# Tuning an antibody against a peptidase inhibitor of family I36

The target, peptidase inhibitor family I36: MFIPRTKIRGAATAAAMAATLIGLGAGTAGAADWPPLQEGGYLYAGSNGSGTVTAVDLDDLGTCHTPSRASLSIQIVSGSRSVVVYSGAGCTGASWASGSLAQSNLPWAALSYRVVPA

The starting antibody Fv, numbered sequentially along each chain: VH: QVQLVQSGAEVKKPGSSVKVSCKASGGSISKNGISWVRQAPGQGLEWMGWIAIGFGKENYAQKFQGRVIITADESSNTAYMELNSLKSEDTAVYYCAKPPEPSPSNEISFSPDGLAIWGQGTMVTVSS VL: DIVLTQTPLSLPVSLGDQASISCRSSQSLDDYFDITYFHWYLQKPGQSPKLLIYKVSNRASGVPDRFSGSGSGTDFTLKISRVEAEDLGVYFCSQTTFDGRSTFGAGTKLELK

Backbone model:
């Protein structure tokens, strides 16, 4: 359960370790069901950081990505980048922007995304 | 529901420092960011910086970079703003403010949303 | 930095009047997004600012529907359909970037004639 803060924000480790941690869940104070926060952008197929993860390349500005699965939640710890998600493929339809620091369920299933400056 | 209560007024000499506290109740400072905004007498609002302690991040307005330090203590649910090398033009009311609590539960975000919750303000007077 | 210019700086009214306050941004606030982080605040004498409108047109909790916001790009407007005594004070426009940096307009004082 997170809250008070389990801080994973320090030196982010390899993507393989992040993928392993995503499946474990968490304890009791606030963000308990979410994977530990870490530097980077992560879109999840399920709510509360559950399910298949898409690691977002935060350096790939402006490119539209349409992953094979819709996303229902996001974690982002960046400071300089934001993820914009779209309800349609190819960055069409309704949009929602994360900002540079977020852990949130998305307002709808997101089919596509791009990275923009924060 | 969520309230921000700030420390009391201070009178300071030029060249000294001030540290203003901002204690939250009815909500956690770790769910979203805390901003600091000041207002000189008879003047408008000036944003100084913010802290998003749940993410371990802070940012400062360029005008105050190097003079302001914004910190927070999760265990006491309190944010702090320290302003160093005070000058007479730093005489102002200093506010802490935050966006509304995120909804639904387990959300933690720093959002550009409006600052819905404000402290009562702390008058800092800098005079020789 | 983004400069917000409010007009007028002083707006004398009678109770029951319609009031309109403008805020112009030095840069367009519309970018890759459909969302504009532009807000309005009211500060009554001796009080902290109070959020009225967030993201251009959304009323904050407890704000009466006589307040409405509109605008896009560089031009934004706050309207009060029927001014009441509790509406008197200084109105500030504000914008916030995605990394959380904010700027404020200089304020518009709504006051009785």
């Amino acid at each position: 359960m997170f809250i008070p803060r389990t801080k994973i924000r320090g030196a982010a480790t390899a993507a393989a370790m992040a993928a392993t941690l995503i499946g474990l869940g968490a304890g009791t104070a606030g963000a308990a069901d979410w994977p530990p926060l870490q530097e980077g952008g992560y879109l999840y197929a399920g709510s509360n950081g559950s399910g298949t993860v898409t690691a977002v390349d935060l350096d790939d500005l402006g490119t539209c990505h349409t992953p094979s699965r819709a996303s229902l939640s996001i974690q982002i710890v960046s400071g300089s980048r934001s993820v914009v998600v779209y309800s349609g493929a190819g960055c069409t339809g309704a949009s929602w922007a994360s900002g540079s620091l977020a852990q949130s369920n998305l307002p709808w299933a997101a089919l596509s995304y791009r990275v923009v400056p924060a | 529901q969520v309230q921000l209560v700030q420390s009391g007024a201070e009178v300071k000499k030029p060249g000294s420092s001030v540290k203003v506290s901002c204690k939250a109740s009815g909500g956690s400072i770790s769910k979203n960011g805390i901003s600091w905004v000041r207002q000189a007498p008879g003047q408008g609002l000036e944003w100084m910086g913010w802290i998003a302690i749940g993410f371990g991040k802070e940012n400062y307005a360029q005008k105050f970079q190097g003079r302001v330090i914004i910190t927070a203590d999760e265990s006491s649910n309190t944010a702090y703003m320290e302003l160093n090398s005070l000058k007479s033009e730093d005489t102002a009311v200093y506010y802490c403010a935050k966006p509304p609590e995120p909804s639904p539960s387990n959300e933690i975000s720093f959002s550009p949303d409006g600052l819905a919750i404000w402290g009562q303000g702390t008058m800092v007077t800098v005079s020789s | 930095d983004i400069v917000l210019t409010q007009t007028p700086l002083s707006l004398p009214v009678s109770l029951g009047d319609q009031a309109s306050i403008s805020c112009r941004s030095s840069q367009s606030l519309d970018d890759y997004f459909d969302i504009t982080y532009f807000h309005w605040y009211l500060q009554k004498p001796g009080q902290s600012p109070k959020l009225l409108i967030y993201k251009v047109s959304n009323r904050a909790s407890g704000v009466p529907d006589r307040f409405s916001g509109s605008g896009s790009g560089t031009d934004f407007t706050l309207k009060i359909s029927r001014v009441e005594a509790e509406d008197l004070g200084v109105y500030f426009c504000s914008q916030t970037t995605f990394d959380g940096r904010s700027t404020f307009g200089a304020g518009t004082k709504l006051e009785l004639k």

All structures and binding effects here are computed rather than measured, and they may be mistaken.

## Round 1

With heavy K31->R, would the binder hold the target more firmly?

Prediction: No, about as firmly as before. Neither lysine nor arginine makes a lasting contact from this CDR-H1 position, and the positive charge is retained. The binder shifts, with light F33 trading target A97 for R114 and light F98 reaching target S82. The starting design remains the template.

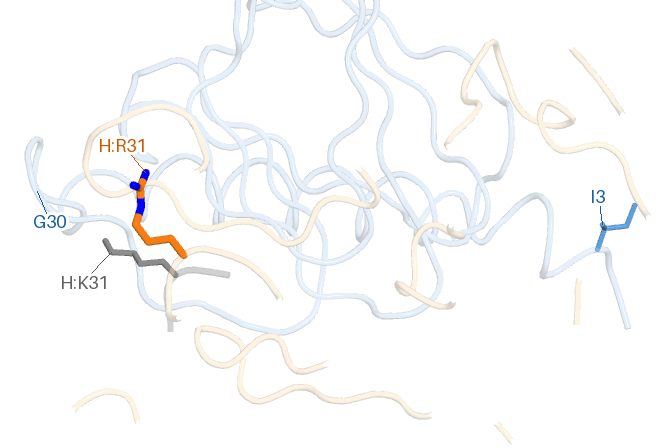
Heavy K31->R with target I3 and G30; close-ups show the old side chain in gray, the new one in orange and target residues in blue. Each close-up shows one of several predicted models, with close polar atoms joined by dashes; the discussion ignores those that don't recur across predictions.

## Round 2

Is the heavy F55->Y variant worth pursuing for binding?

Prediction: No, it binds far worse. In CDR-H2, heavy F55 rests against target L37, L101 and A102, a nonpolar patch. Tyrosine adds only a hydroxyl, yet the variant has no reliable placement on the target. The patch may accommodate a polar tip poorly. The template keeps phenylalanine.

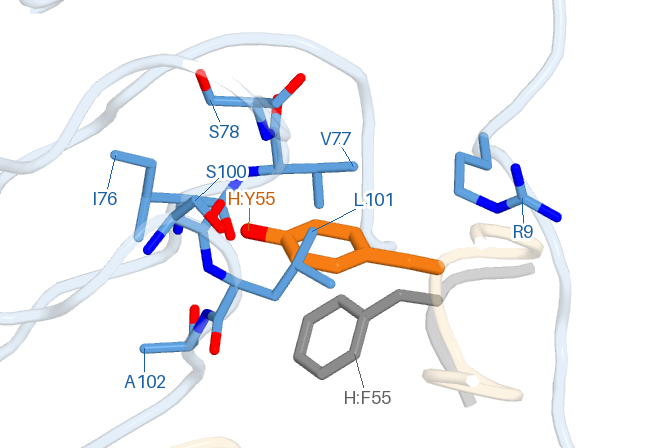
Heavy F55->Y laid onto the earlier design's pose, with target V77, L101 and A102 among its neighbors.

## Round 3

What does heavy I108->A / light F98->I / light D99->I do to the strength of the complex?

Prediction: Nothing notable. Heavy 108, in CDR-H3, keeps its backbone hydrogen bond to the backbone of target Q103, a bond that needs no particular side chain. In CDR-L3, light I98 retains phenylalanine's contact with target A118 and adds S82 and G99. Light D99 only grazed the target, whereas I99 lies against target S80 and A118. The binder shifts, but the added contacts bring no net benefit, and the template stands.

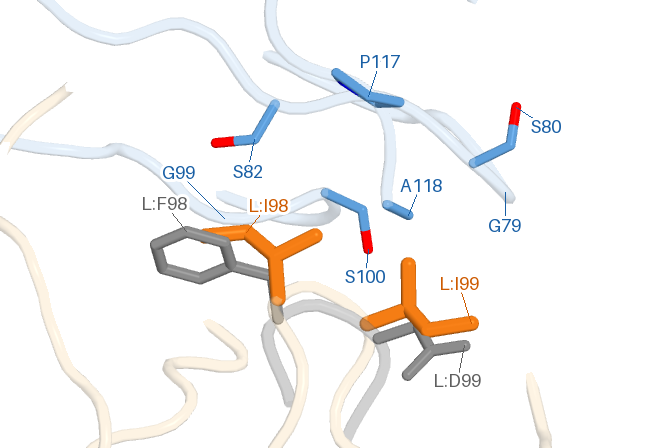
Light F98->I / light D99->I with target S80, S82, G99 and A118.

## Round 4

Would heavy G56->R / heavy S109->P / light I35->V give a firmer grip?

Prediction: No, the grip is much the same. Heavy 56 and light 35 make no steady contact before or after. Heavy S109 sat against target A102, while proline merely brushes target Q103. As the binder moves, heavy E107 and light F98 gain hydrogen bonds to the backbones of target N105 and S100, respectively, perhaps offsetting that loss. Nothing is carried forward.

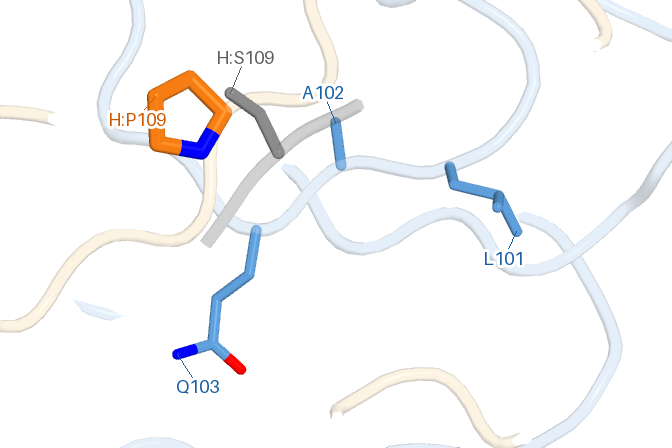
Heavy S109->P beside target L101, A102 and Q103.

## Round 5

Is heavy K31->R / heavy F55->L / light D99->P worth pursuing?

Prediction: No, it binds much worse, and no dependable pose emerges. Heavy K31->R was neutral alone, so suspicion falls on the other two mutations. Leucine may cover target L37, L101 and A102 less well than the flat ring, and proline may distort CDR-L3. Their effects cannot be separated, and the template is unchanged.

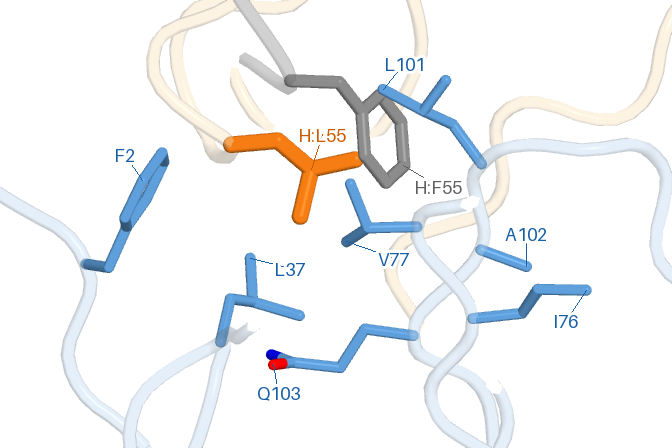
Heavy F55->L with target L37, V77, L101 and A102.

## Round 6

How does heavy P104->S / heavy F110->L / light F33->Y affect the complex?

Prediction: It strengthens it greatly. Heavy 104 has no stable contact either way, though serine may loosen CDR-H3. Heavy L110, like phenylalanine, presses on target L101 and pairs with its backbone. In CDR-L1, light 33 moves from target V84 and A97 to V116.

In the shifted pose, light I35 meets target W96 and A97, and heavy E107 hydrogen-bonds to the backbone of target N105. A better overall fit may explain the gain, but no single mutation can take the credit. All three enter the template.

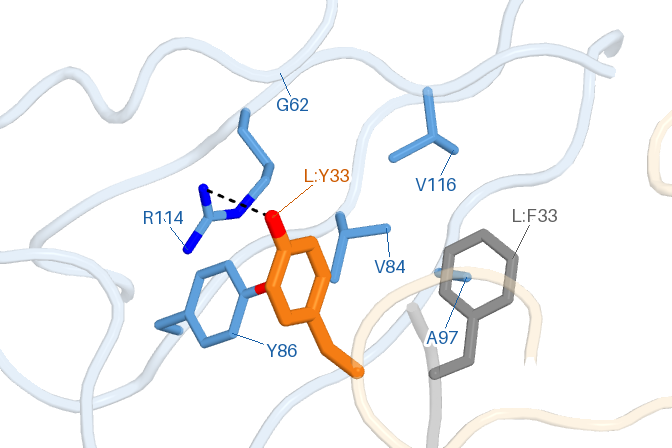
Light F33->Y with target V84, A97 and V116.

## Round 7

With heavy K57->R / light D99->N, would the binder hold on more tightly?

Prediction: Yes, more tightly. At heavy 57, in CDR-H2, arginine preserves lysine's salt bridge to target E39 and its contact with target L101. Light 99 stays against target A118.

The partners are the same, so the contacts do not explain the gain. Arginine's broad charged group may suit the glutamate, or losing a negative charge may help near the target's C-terminus. Both mutations join the template.

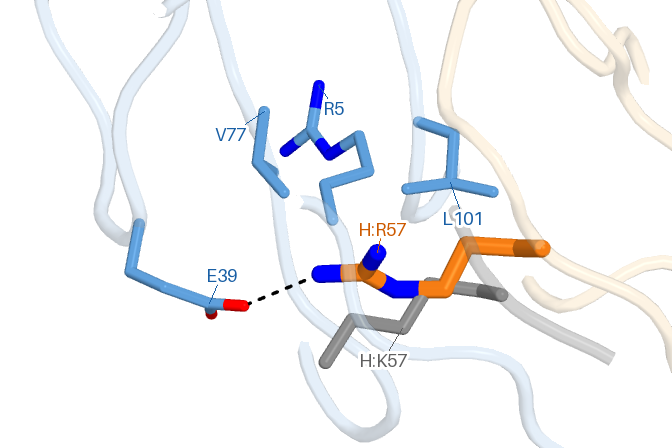
Heavy K57->R with target E39, V77 and L101.

## Round 8

Is the heavy R57->W variant worth pursuing for binding?

Prediction: No, it binds far worse. Tryptophan keeps the contact with target L101 and adds target F2 and V77, but cannot form the salt bridge to target E39. The binder also shifts, and heavy E107 loses a hydrogen bond to target N105. Extra nonpolar contact appears to be a poor substitute for the charge pair. Arginine stays.

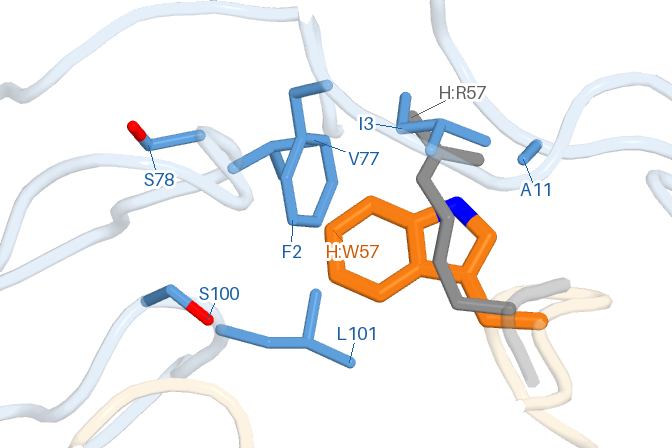
Heavy R57->W with target F2, V77 and L101.

## Round 9

What does heavy F55->T / heavy L110->A / light I35->D do to the strength of the complex?

Prediction: It weakens it sharply. Heavy T55 still touches target L37 and L101 but gives up V77 and A102. Heavy A110 keeps its backbone bond and contact with target L101, though with less side chain to offer. Light I35 lay along target S95, W96 and A97, and aspartate leaves that strand.

The pose changes too, costing CDR-H3 its hydrogen bonds to target W34 and N105. Reduced nonpolar coverage is a plausible cause, though the blame cannot be apportioned. The template is kept.

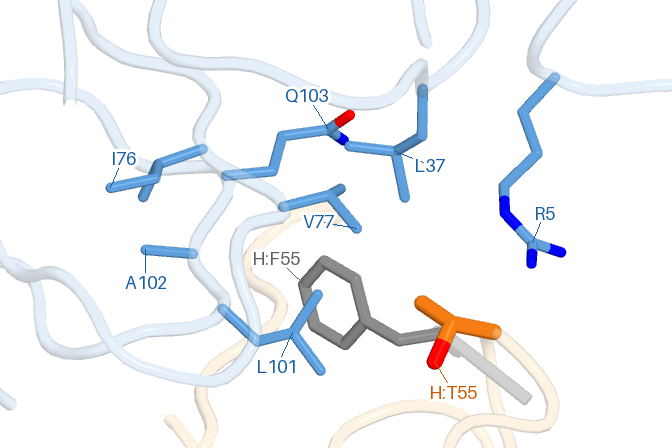
Heavy F55->T with target L37, V77, L101 and A102.

## Round 10

Would light F98->L make the binder hold on more firmly?

Prediction: Yes, more firmly. Leucine keeps the contacts with target S82, A97 and A118 and the backbone bond to target S100, while exchanging target V116 for G99. Next door, light N99 gains a hydrogen bond to target S100. The smaller, branched side chain may let CDR-L3 settle more closely, even though light I35 loses touch with target S95, W96 and A97. This becomes the template.

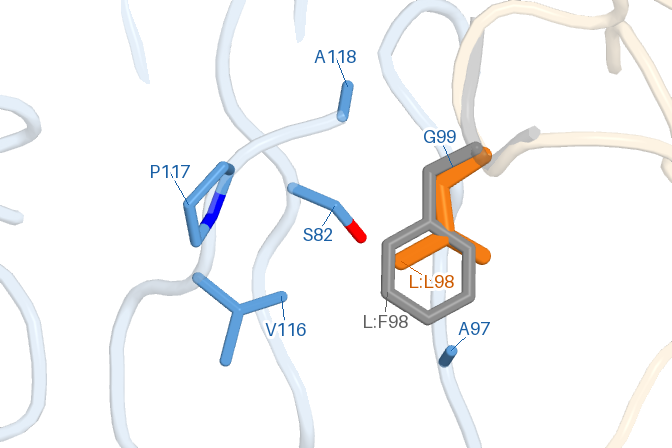
Light F98->L with target S82, A97, G99, V116 and A118.

## Round 11

Is the light Y37->L variant worth pursuing?

Prediction: Not for binding, which is essentially unchanged. This CDR-L1 tyrosine only skims target A97, and leucine makes no lasting contact. Light I35 returns to target S95, W96 and A97 without a net gain, suggesting that those contacts are secondary. The template keeps tyrosine.

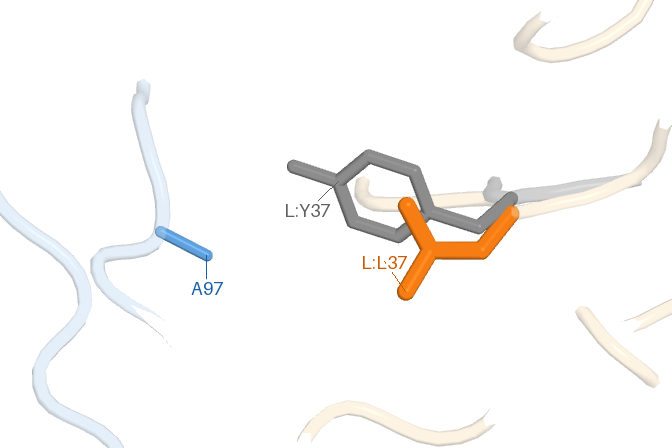
Light Y37->L near target A97.

## Round 12

How does heavy N106->F / heavy E107->Q change the strength of the complex?

Prediction: Hardly at all. Heavy 106, in CDR-H3, bonds to target Q103 through its backbone, so phenylalanine can do the same. Heavy Q107 still rests on target S104 but lacks glutamate's hydrogen bonds to target N105. Those bonds seem dispensable, unless the new phenylalanine compensates. Neither mutation is retained.

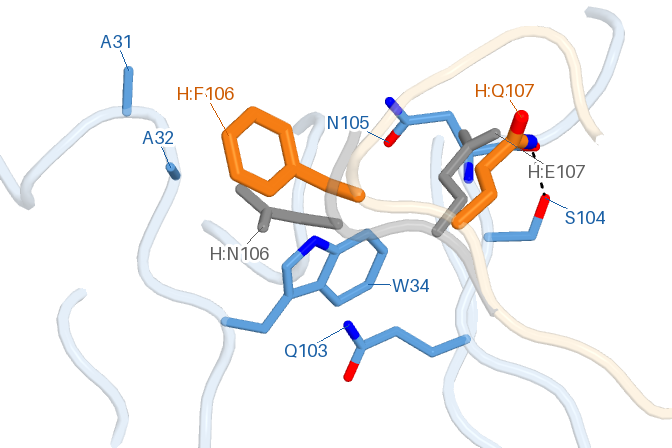
Heavy N106->F / heavy E107->Q with target Q103, S104 and N105.

## Round 13

With heavy A52->P / light L98->A / light N99->K, would the binder grip more firmly?

Prediction: No, far less firmly, with no trustworthy pose. Heavy A52 only grazed target L101, but proline could bend CDR-H2. Alanine removes most of the light 98 side chain that lay among target S82, A97, G99 and A118. Lysine may not reproduce the hydrogen bonds from light N99 to target G79 and S100. Any of these could be responsible, and the template stands.

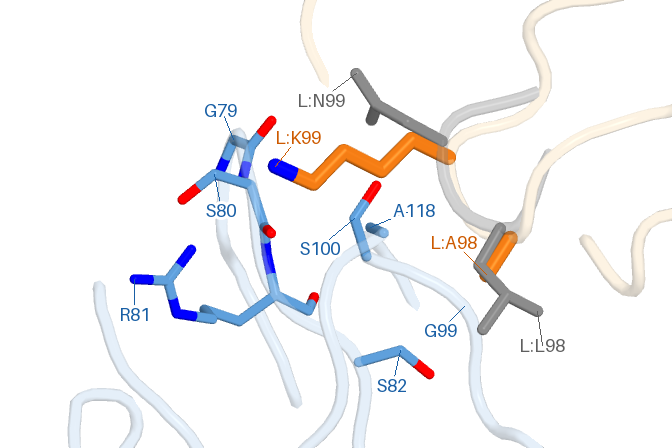
Light L98->A / light N99->K laid onto the earlier design's pose, with target G79, S82, S100 and A118.

## Round 14

Is light L98->Y worth pursuing for binding?

Prediction: No, it binds worse. Tyrosine keeps the backbone bond to target S100 but trades target G99 for V116, restoring the contacts phenylalanine had. A new hydrogen bond from light Y33 to the backbone of target P117 does not make up the difference. Both aromatic residues trail leucine, suggesting that a ring fits this spot less well. Leucine stays.

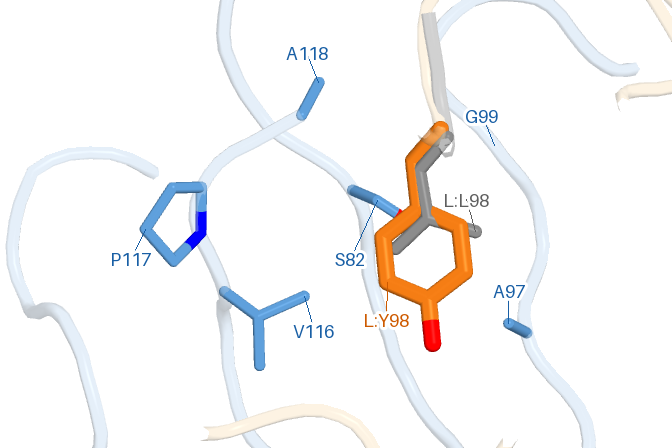
Light L98->Y with target S82, A97, G99 and V116.

## Round 15

What does heavy F55->Y do to the complex in the current template?

Prediction: It weakens it greatly, as in round 2. This time the ring can be placed, touching target L37, V77 and L101 but losing A102. Heavy S109 also leaves target A102, light Y32 leaves target P117, and heavy E107 drops a hydrogen bond to target N105. The hydroxyl probably crowds the patch or is buried without a partner. Phenylalanine is kept.

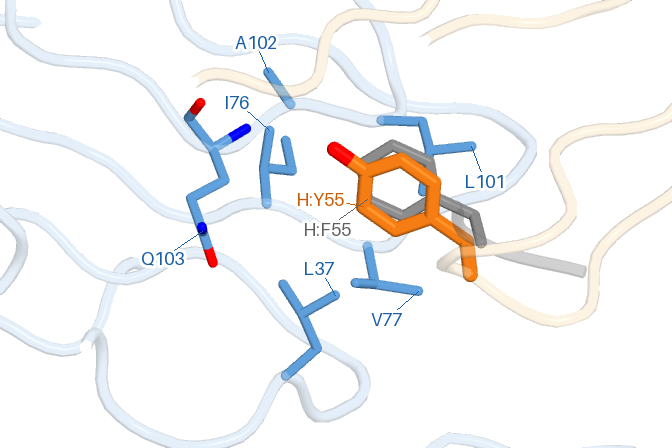
Heavy F55->Y with target L37, V77, L101 and A102.

## The best design

The best design comes from round 10 and is predicted to bind far better than the start. It carries heavy K57->R / heavy P104->S / heavy F110->L and light F33->Y / light F98->L / light D99->N.

Its sequence: VH: QVQLVQSGAEVKKPGSSVKVSCKASGGSISKNGISWVRQAPGQGLEWMGWIAIGFGRENYAQKFQGRVIITADESSNTAYMELNSLKSEDTAVYYCAKPPEPSSSNEISLSPDGLAIWGQGTMVTVSS VL: DIVLTQTPLSLPVSLGDQASISCRSSQSLDDYYDITYFHWYLQKPGQSPKLLIYKVSNRASGVPDRFSGSGSGTDFTLKISRVEAEDLGVYFCSQTTLNGRSTFGAGTKLELK

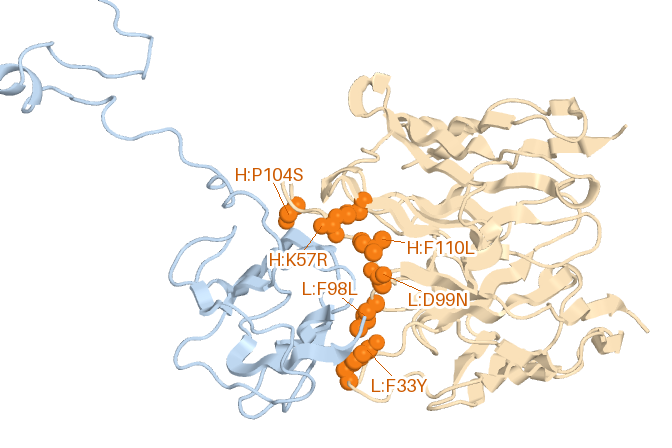
The final complex, with the target in pale blue, the binder in pale orange and side chains that differ from the start as orange spheres.

## What the target wants

The predictions favor nonpolar cover around target L101, supplied by heavy W50, F55 and L110. Phenylalanine at heavy 55 looks especially important: tyrosine is costly on its own, and leucine and threonine appear only in much weaker combinations. Alongside it, heavy 57 favors a positive side chain that reaches target E39.

CDR-H3 holds the target strand from L101 to Q103 largely through backbone hydrogen bonds, and heavy 106 to 109 tolerate the side-chain changes tried. On the light chain, the predictions favor a medium aliphatic residue at 98, with leucine ahead of either aromatic. Light N99 bonds to target G79 and S100, while light Y32 and Y33 cover target V116, P117 and V84, although their individual contributions are not isolated.

The predictions argue against a polar tip at heavy 55, trading the charge at heavy 57 for bulk, or a ring at light 98. They also give little reason to chase extra contacts for their own sake.